The starting design is a 121-residue nanobody, modelled against a DUF1292 domain-containing protein from Bacillota.

Target sequence: MQRQYLKSKTVKVESENIQLVYHLFFSNTYYSIECFKEGYDRQEPDNYSLVEDFTDDEGEAEDFLYQLVKGKVFPIHIKDMVDDYLTMNV

Starting nanobody: QVQLQESGGGLEQPGGSLRLSCATSGVIGSILFTGWYRQAPGKQRELVATFFSSGRTIYADFVEGRFTISRDNAKNTVYLQMNGLRPEDTAVYYCHAFISNPSGSVFKRYWGQGTQVTVSS

Modelled complex:
């Protein structure tokens, strides 16, 4: 059995003394990304964001992850990145 | 909870027209795109058209200019105007949308229940 649960990728970066975690994962048909501040309460919207099932294309998913990591994007700003990325790139 | 409600399906003659509607309701933040897939018996589901929040649209090649997707901003409703219907357009048409919660922290894809379009041969 060769499940593609290995199609997950976690990247951690530090910004402003906060560890930011980006987790890209695949579920059936679609890729999802979550972003959170390590060690903070995820129920606070400022500390957590989830973009679930946003693309079925691995290249798009990895490019979006790259942009988040490169920009050290905080969870509260993910909505701006999602709007720009998904509405401008097609 | 977010609900997508399709309507407008039915029986039509070849060359006829139908307009499908997809209304979004519930407690939402923003809708990034809304679109349509279709699935005929024994076939894979395929993308038909997408309307992005920017106003940009995408159509599958098989549409061949016969369908138009549009949005009524005042009602959170997206329409698929289907002209020049052919028997091969017979399928269940599913609305889908990518929608955030009010805080904008969580985005999810939602699906409607489907509406049957039948074009007599």
């Amino acid at each position: 059995m060769q499940r593609q649960y290995l199609k997950s990728k976690t990247v951690k970066v530090e910004s402003e003394n906060i560890q930011l975690v980006y987790h890209l994962f695949f579920s059936n048909t679609y890729y999802s990304i979550e972003c959170f501040k390590e060690g903070y309460d995820r129920q606070e919207p400022d500390n957590y964001s989830l973009v679930e099932d946003f693309t079925d294309d691995e290249g798009e998913a990895e490019d979006f992850l790259y942009q988040l990591v490169k920009g050290k994007v905080f969870p509260i700003h993910i909505k701006d990145m999602v709007d720009d990325y998904l509405t401008m790139n097609v | 909870q977010v609900q997508l409600q399709e309507s407008g399906g039915g029986l039509e003659q070849p060359g006829g027209s139908l307009r499908l509607s997809c209304a979004t309701s519930g407690v939402i933040g923003s809708i990034l795109f809304t679109g349509w897939y279709r699935q005929a018996p024994g076939k894979q589901r395929e993308l038909v058209a997408t309307f992005f929040s920017s106003g940009r649209t995408i159509y599958a090649d098989f549409v061949e200019g016969r369908f138009t997707i549009s949005r009524d901003n005042a009602k959170n409703t997206v329409y698929l105007q289907m002209n020049g219907l052919r028997p091969e357009d017979t399928a269940v048409y599913y609305c889908h949308a990518f929608i955030s919660n009010p805080s904008g922290s969580v985005f999810k894809r939602y699906w409607g229940q489907g509406t049957q379009v039948t074009v007599s041969s």

Numbering runs sequentially along each chain, with no antibody scheme. Every structure and effect here comes from comparing computed models, and nothing is measured.

CDR3 lies along a target strand, where nanobody S105 and F107 make backbone hydrogen bonds to the target's S49, L50 and E52. Nanobody L32 and F107 reach the target's helical V82, while CDR2 meets its tail at T87 and V90. Replaced residues always belong to the nanobody. Each mutant is compared with the reference, the best design so far.

## Mutant 1: L32->T and V106->A

L32 in CDR1 rests on target V82, and V106 in CDR3 on target L50. Incorporating both replacements is predicted to reduce affinity sharply. No reliable pose emerges. Both trim nonpolar surface, but their effects cannot be separated. The start remains the reference.

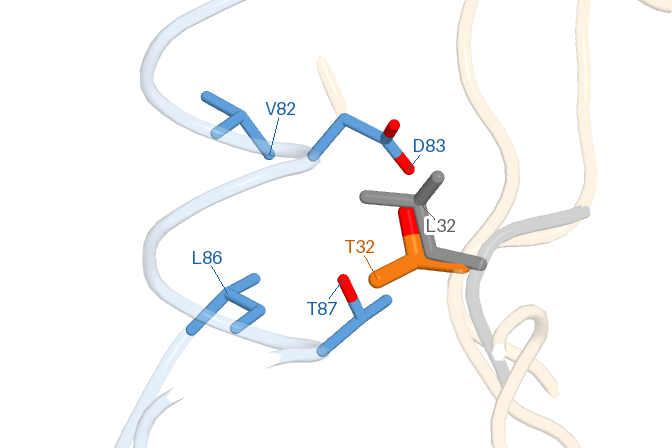
L32->T overlaid on the reference pose, with the old side chain gray, the new one orange, and target V82, D83, L86 and T87 blue. The close-ups each come from a single predicted structure, whose polar contacts are dashed; the text goes by what most predictions agree on, which may be fewer bonds.

## Mutant 2: F98->L and R109->Q

In CDR3, F98 covers target V51, F54 and L86, while R109 touches target Y30 and hydrogen-bonds to the D53 backbone. With this pair, the binder is expected to bind far less avidly. The model finds no convincing placement. Glutamine lacks arginine's reach and charge, which may matter on this acidic surface.

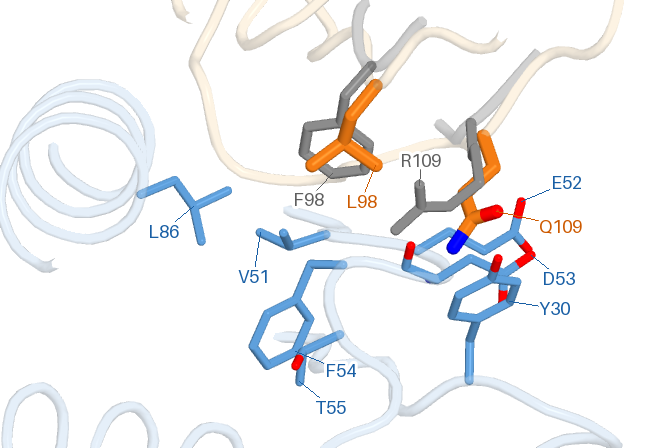
F98->L and R109->Q overlaid on the reference pose, near target Y30, V51, D53, F54 and L86.

## Mutant 3: I28->T and S105->T

I28 in CDR1 has no persistent target contact. S105 touches target P45 and bonds through its backbone to S49 and L50. Here, predicted binding improves, and this mutant becomes the reference.

T105 keeps the same contacts, and T28 also stays off the interface. The pose shifts: nanobody L32 reaches target K79 and F33 settles on target V82 and T87, while S103 leaves target P45 and F107 leaves target V51 and V82. Beta-branched threonine favors extended backbone and may steady the strand pairing, though neither replacement is tested alone.

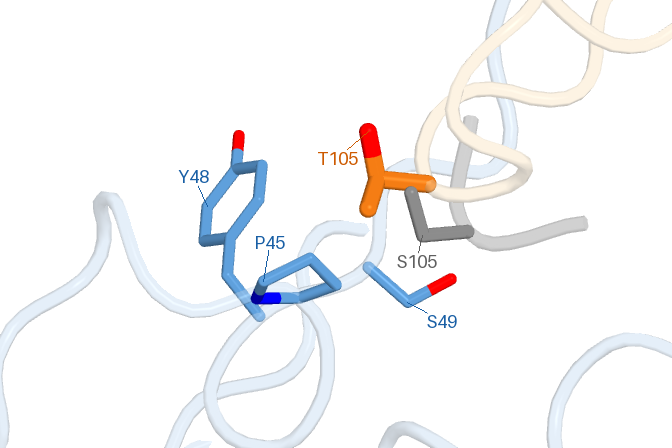
S105->T beside target P45, Y48 and S49.

## Mutant 4: V106->T and R109->P

V106 leans on target L50. R109 now pairs backbone to backbone with target E52, lies against F54, and hydrogen-bonds to the F54 and L86 backbones. Under these replacements, computed affinity moves far downward, with no dependable pose. Proline lacks both a backbone NH and arginine's donor groups, so it probably disrupts this network.

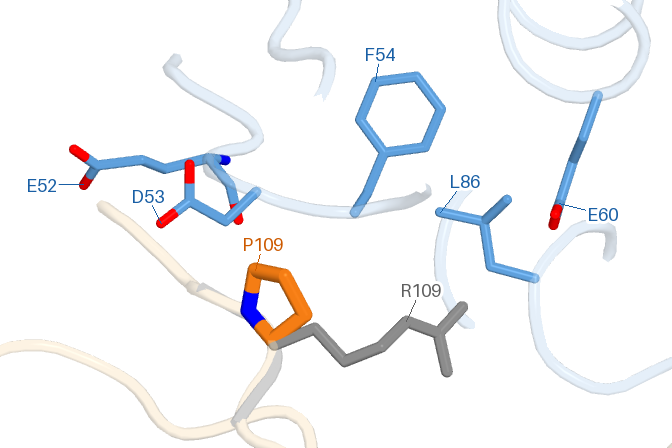
R109->P overlaid on the reference pose, near target E52, D53, F54 and L86.

## Mutant 5: F33->M and R109->Q

F33 in CDR1 spans target V82 and T87, and R109 holds the target backbone at E52, F54 and L86. Incorporating the pair should, by prediction, cut affinity severely. The complex is left unresolved. R109->Q has now fared badly with different partners, which casts suspicion on it without clearing methionine.

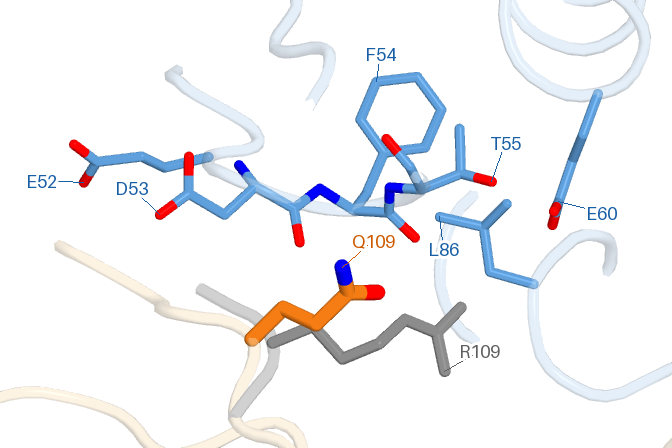
R109->Q overlaid on the reference pose, near target E52, F54, E60 and L86.

## Mutant 6: T105->S and K108->R

T105 sits against target P45, and K108 in CDR3 touches target E52 and forms a salt bridge with D53. With these replacements, the modelled binder may well bind less avidly.

S105 keeps its backbone bonds but loses target P45, and R108 bridges to target E52 instead. The pose shifts, making some new contacts but separating nanobody L32 and F33 from target K79, V82 and T87. This undoes gains from mutant 3 and suggests threonine's methyl helps, although arginine could share the blame.

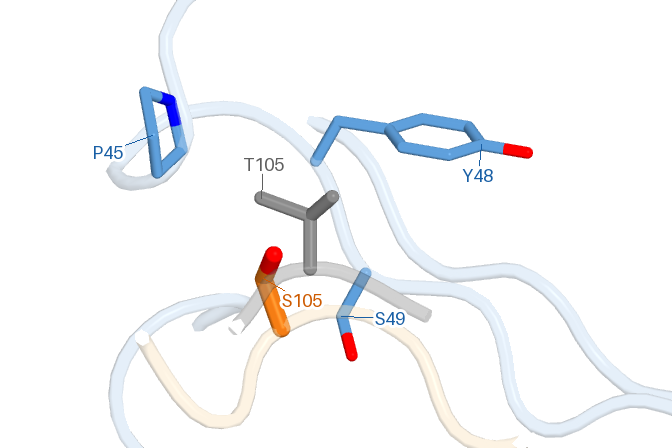
T105->S beside target P45, Y48 and S49.

## Mutant 7: F52->Y and K108->Y

F52 in CDR2 lies against target D83 and T87, while K108 pairs with target D53. As for this combination, predicted binding suffers badly, and no trustworthy pose remains. Tyrosine at 108 gives up a salt bridge, and the added hydroxyl at 52 may also be a poor fit.

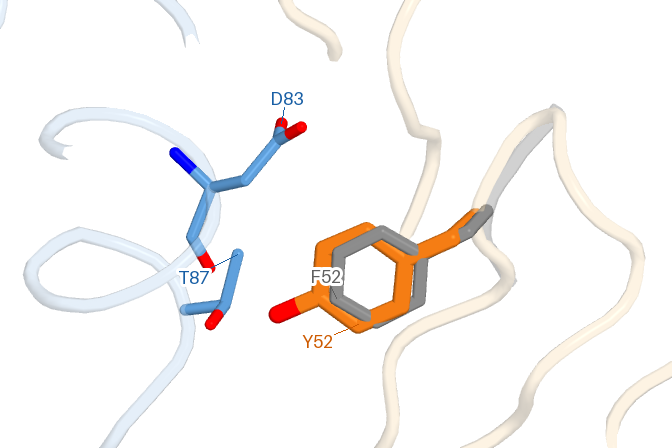
F52->Y overlaid on the reference pose, beside target D83 and T87.

## Mutant 8: F98->R and R109->Y

F98 nestles among target V51, F54, V82 and L86, and R109 bonds to the nearby target backbone. Under this pair, expected affinity drops steeply. The placement is uncertain. Putting a charge into a nonpolar patch is probably costly, and tyrosine cannot reproduce arginine's hydrogen bonding.

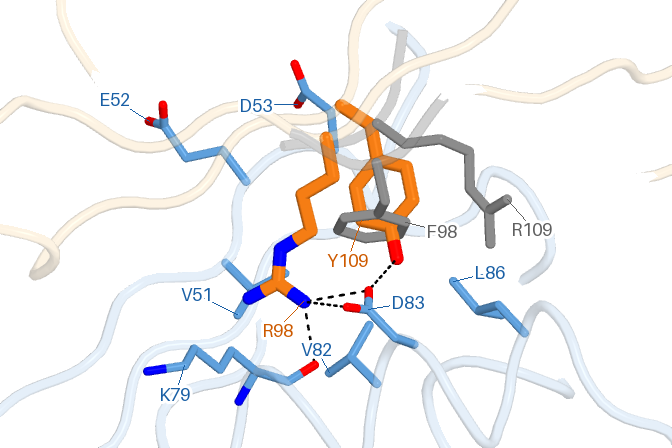
F98->R and R109->Y amid target V51, E52, D53, V82 and L86.

## Mutant 9: F33->G and R109->H

F33 covers target V82 and T87, and R109 reaches the backbones of target F54 and L86. Incorporating both is predicted to weaken binding greatly. No credible pose forms. Glycine removes the ring entirely and histidine is shorter than arginine and mostly neutral, so either could be responsible.

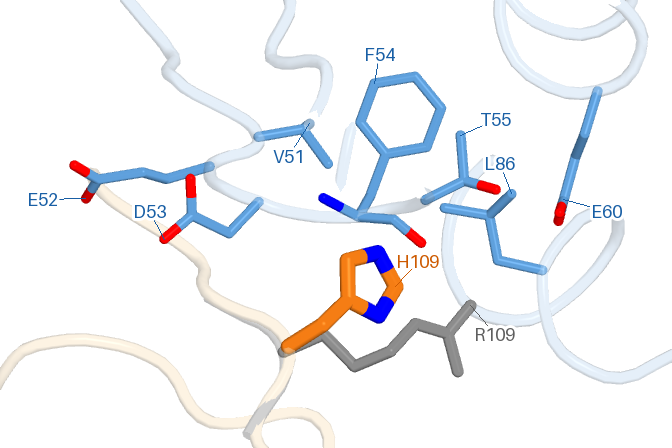
R109->H overlaid on the reference pose, near target E52, F54, E60 and L86.

## Mutant 10: F33->Y and R109->Y

The same side chains change: F33, on target V82 and T87, and R109, beside target F54. With both tyrosines, the binder is expected to bind much less avidly, again without a settled pose. Keeping a ring at 33 does not rescue the design, which points toward the lost arginine, although the hydroxyl at 33 might also interfere.

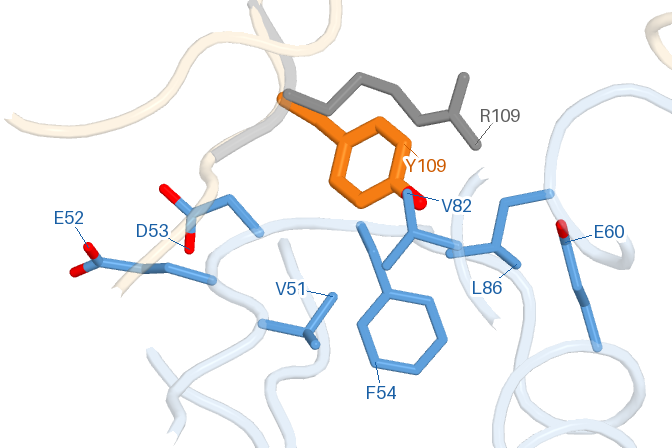
R109->Y overlaid on the reference pose, near target E52, F54, V82 and L86.

## Mutant 11: F52->Y and K108->R

F52 touches target D83 and T87, and K108 touches target E52 and D53. On the matter of this pair, modelled binding suffers heavily.

Y52 adds hydrogen bonds to target T87 and the D83 backbone, and R108 forms salt bridges with both target acids. Elsewhere, nanobody I58 loses target T87 and W111 loses target Y30. These contacts do not readily explain so large a drop, and extra polar bonds are evidently no guarantee of a better prediction.

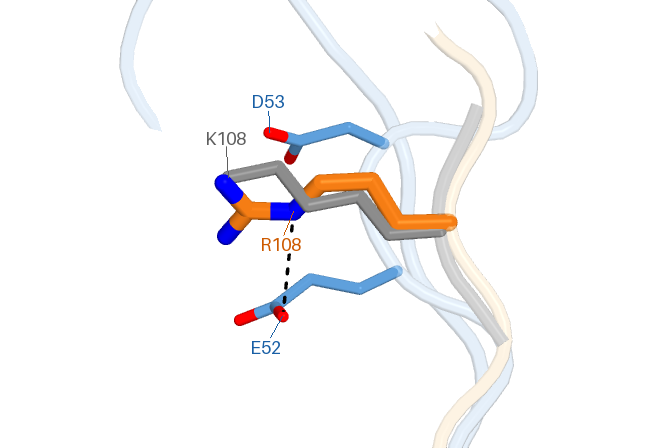
K108->R beside target E52 and D53.

## Mutant 12: L32->D and F98->I

L32 lies against target K79, and F98 contacts target V51, F54, V82 and L86. Under these replacements, predicted affinity moves upward. This mutant, which retains T28 and T105, becomes the reference.

D32 forms a salt bridge with target K79, despite sitting near the like-charged D83. I98 keeps only target V82. The new charge pairing plausibly drives the gain, though no mutant isolates it. A large aromatic is apparently dispensable at 98, which adds to the suspicion on R109->Q in mutant 2.

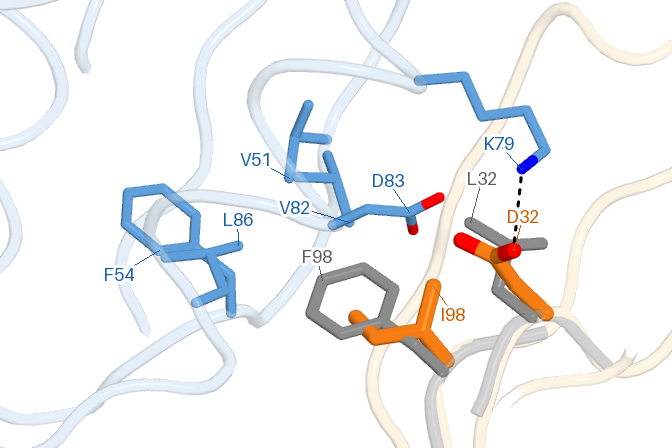
L32->D and F98->I amid target V51, F54, K79, V82, D83 and L86.

## Mutant 13: F52->S and F107->N

F52 rests on target D83 and T87. F107 in CDR3 pairs with the target backbone at L50 and E52 while its ring meets I78 and K79. Incorporating these replacements is expected to reduce affinity.

S52 only grazes target D83, and N107 keeps the backbone pairing but trades the helix contacts for target V51. Despite some new contacts, nanobody F33 loses target V82 and framework R45 loses its salt bridge to target D56. Small polar residues probably cover the helix less well than rings.

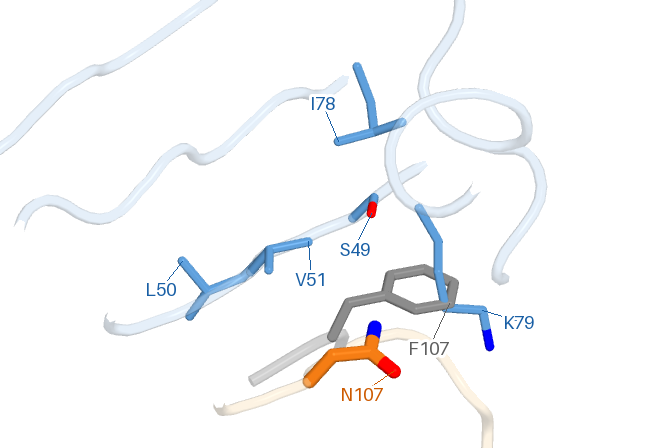
F107->N near target L50, V51, I78 and K79.

## Mutant 14: F33->L and K108->N

F33 now covers target V82, L86 and T87, and K108 bridges to target D53. With this pair, the binder is predicted to bind far less avidly.

Of those target partners, L33 keeps only T87, and N108 touches target E52 without a salt bridge. Nanobody I98 gains target L86, but R45, L47 and T50 lose target D56, M88 and T87, respectively. Reduced nonpolar coverage and lost charge pairing probably both contribute.

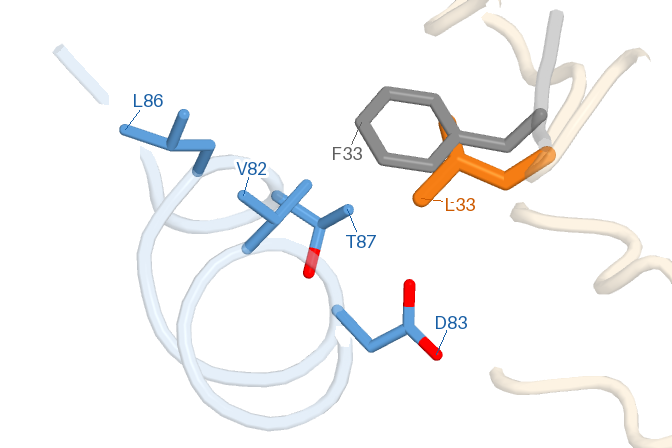
F33->L beside target V82, D83, L86 and T87.

## Mutant 15: F33->V and T105->R

F33 sits over target V82, L86 and T87, and T105 touches target P45 at the end of the paired strand. As for these replacements, computed binding suffers greatly.

R105 preserves its position's contacts and adds target Q43 and a hydrogen bond to the R42 backbone. V33, like leucine, retains only target T87. The uncovered V82 and L86 are the likelier cause, though arginine may carry its own cost.

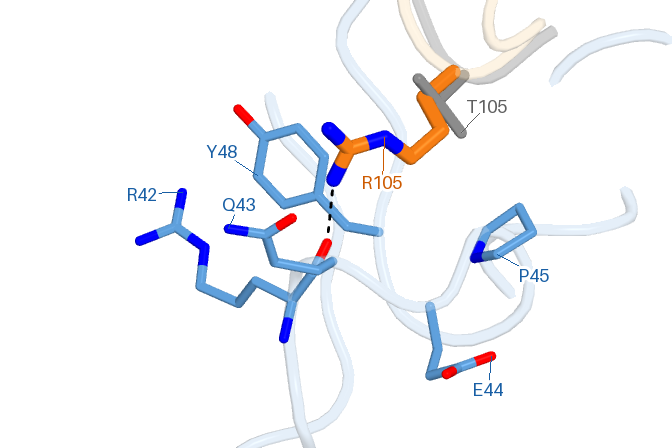
T105->R near target R42, Q43, E44 and P45.

## Mutant 16: F107->R and K108->E

F107 lies against target I78 and K79, and K108 pairs with target D53. Under this combination, predicted affinity falls a long way, and no reliable pose appears. Repulsion is a reasonable guess, since R107 would face the target's lysine and E108 its acids.

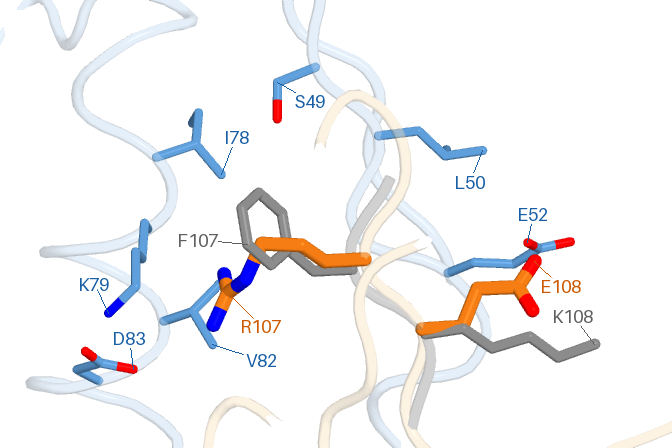
F107->R and K108->E overlaid on the reference pose, near target L50, E52, I78 and K79.

## Mutant 17: I58->V and F107->H

I58 in CDR2 just brushes target T87, while F107 meets target I78 and K79. Incorporating both is predicted to reduce affinity markedly.

V58 has no lasting contact. H107 keeps the backbone pairing and target K79 but exchanges I78 for V51. The pose shifts, and although nanobody R56 gains a salt bridge to target D84, F33 leaves target V82 and T87. As with asparagine, a smaller polar residue at 107 seems to seat poorly against the helix.

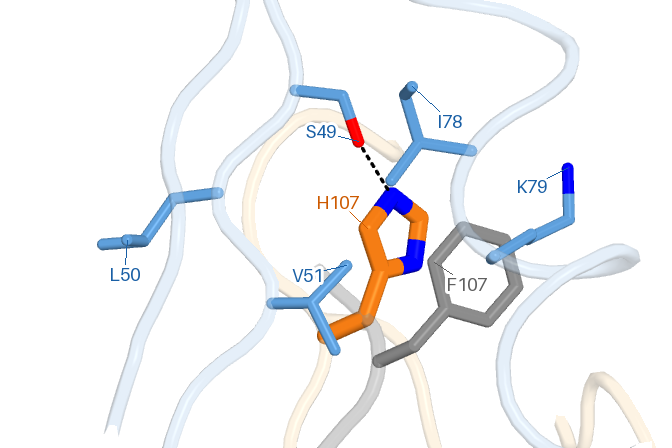
F107->H near target L50, V51, I78 and K79.

## The design and the target's preferences

The best design overall is mutant 12, carrying I28->T, L32->D, F98->I and S105->T. It is predicted to bind far better than the start, with a confidently modelled interface.

Final nanobody: QVQLQESGGGLEQPGGSLRLSCATSGVTGSIDFTGWYRQAPGKQRELVATFFSSGRTIYADFVEGRFTISRDNAKNTVYLQMNGLRPEDTAVYYCHAIISNPSGTVFKRYWGQGTQVTVSS

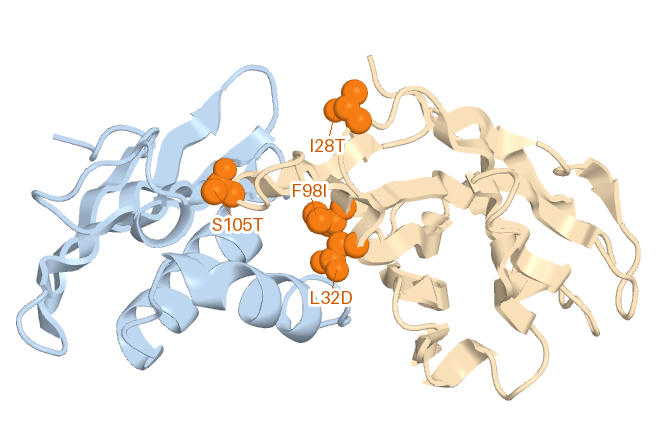
The whole final complex, with the target pale blue, the nanobody pale orange and side chains that differ from the start as orange spheres.

The predictions favor a CDR3 that pairs with the target's S49 to E52 strand through nanobody positions 105, 107 and 109. They favor threonine at 105 against target P45, valine at 106 against L50, and phenylalanine at 107 against I78 and K79. Lysine suits 108 beside target E52 and D53, and arginine suits 109, reaching F54 and the L86 backbone.

Along the target's helix and tail, they favor aspartate at nanobody 32 opposite K79, isoleucine at 98 on V82, and phenylalanines at 33 and 52, together covering V82, D83, L86 and T87. The nanobody framework also contributes, with R45 pairing with target D56, L47 lying along the tail and W111 meeting target Y30.

Because the replacements come in pairs, these preferences are inferences. The predictions argue against replacing R109, shrinking F33, making 52 or 107 polar, putting a charge at 98, or exchanging K108, even for arginine.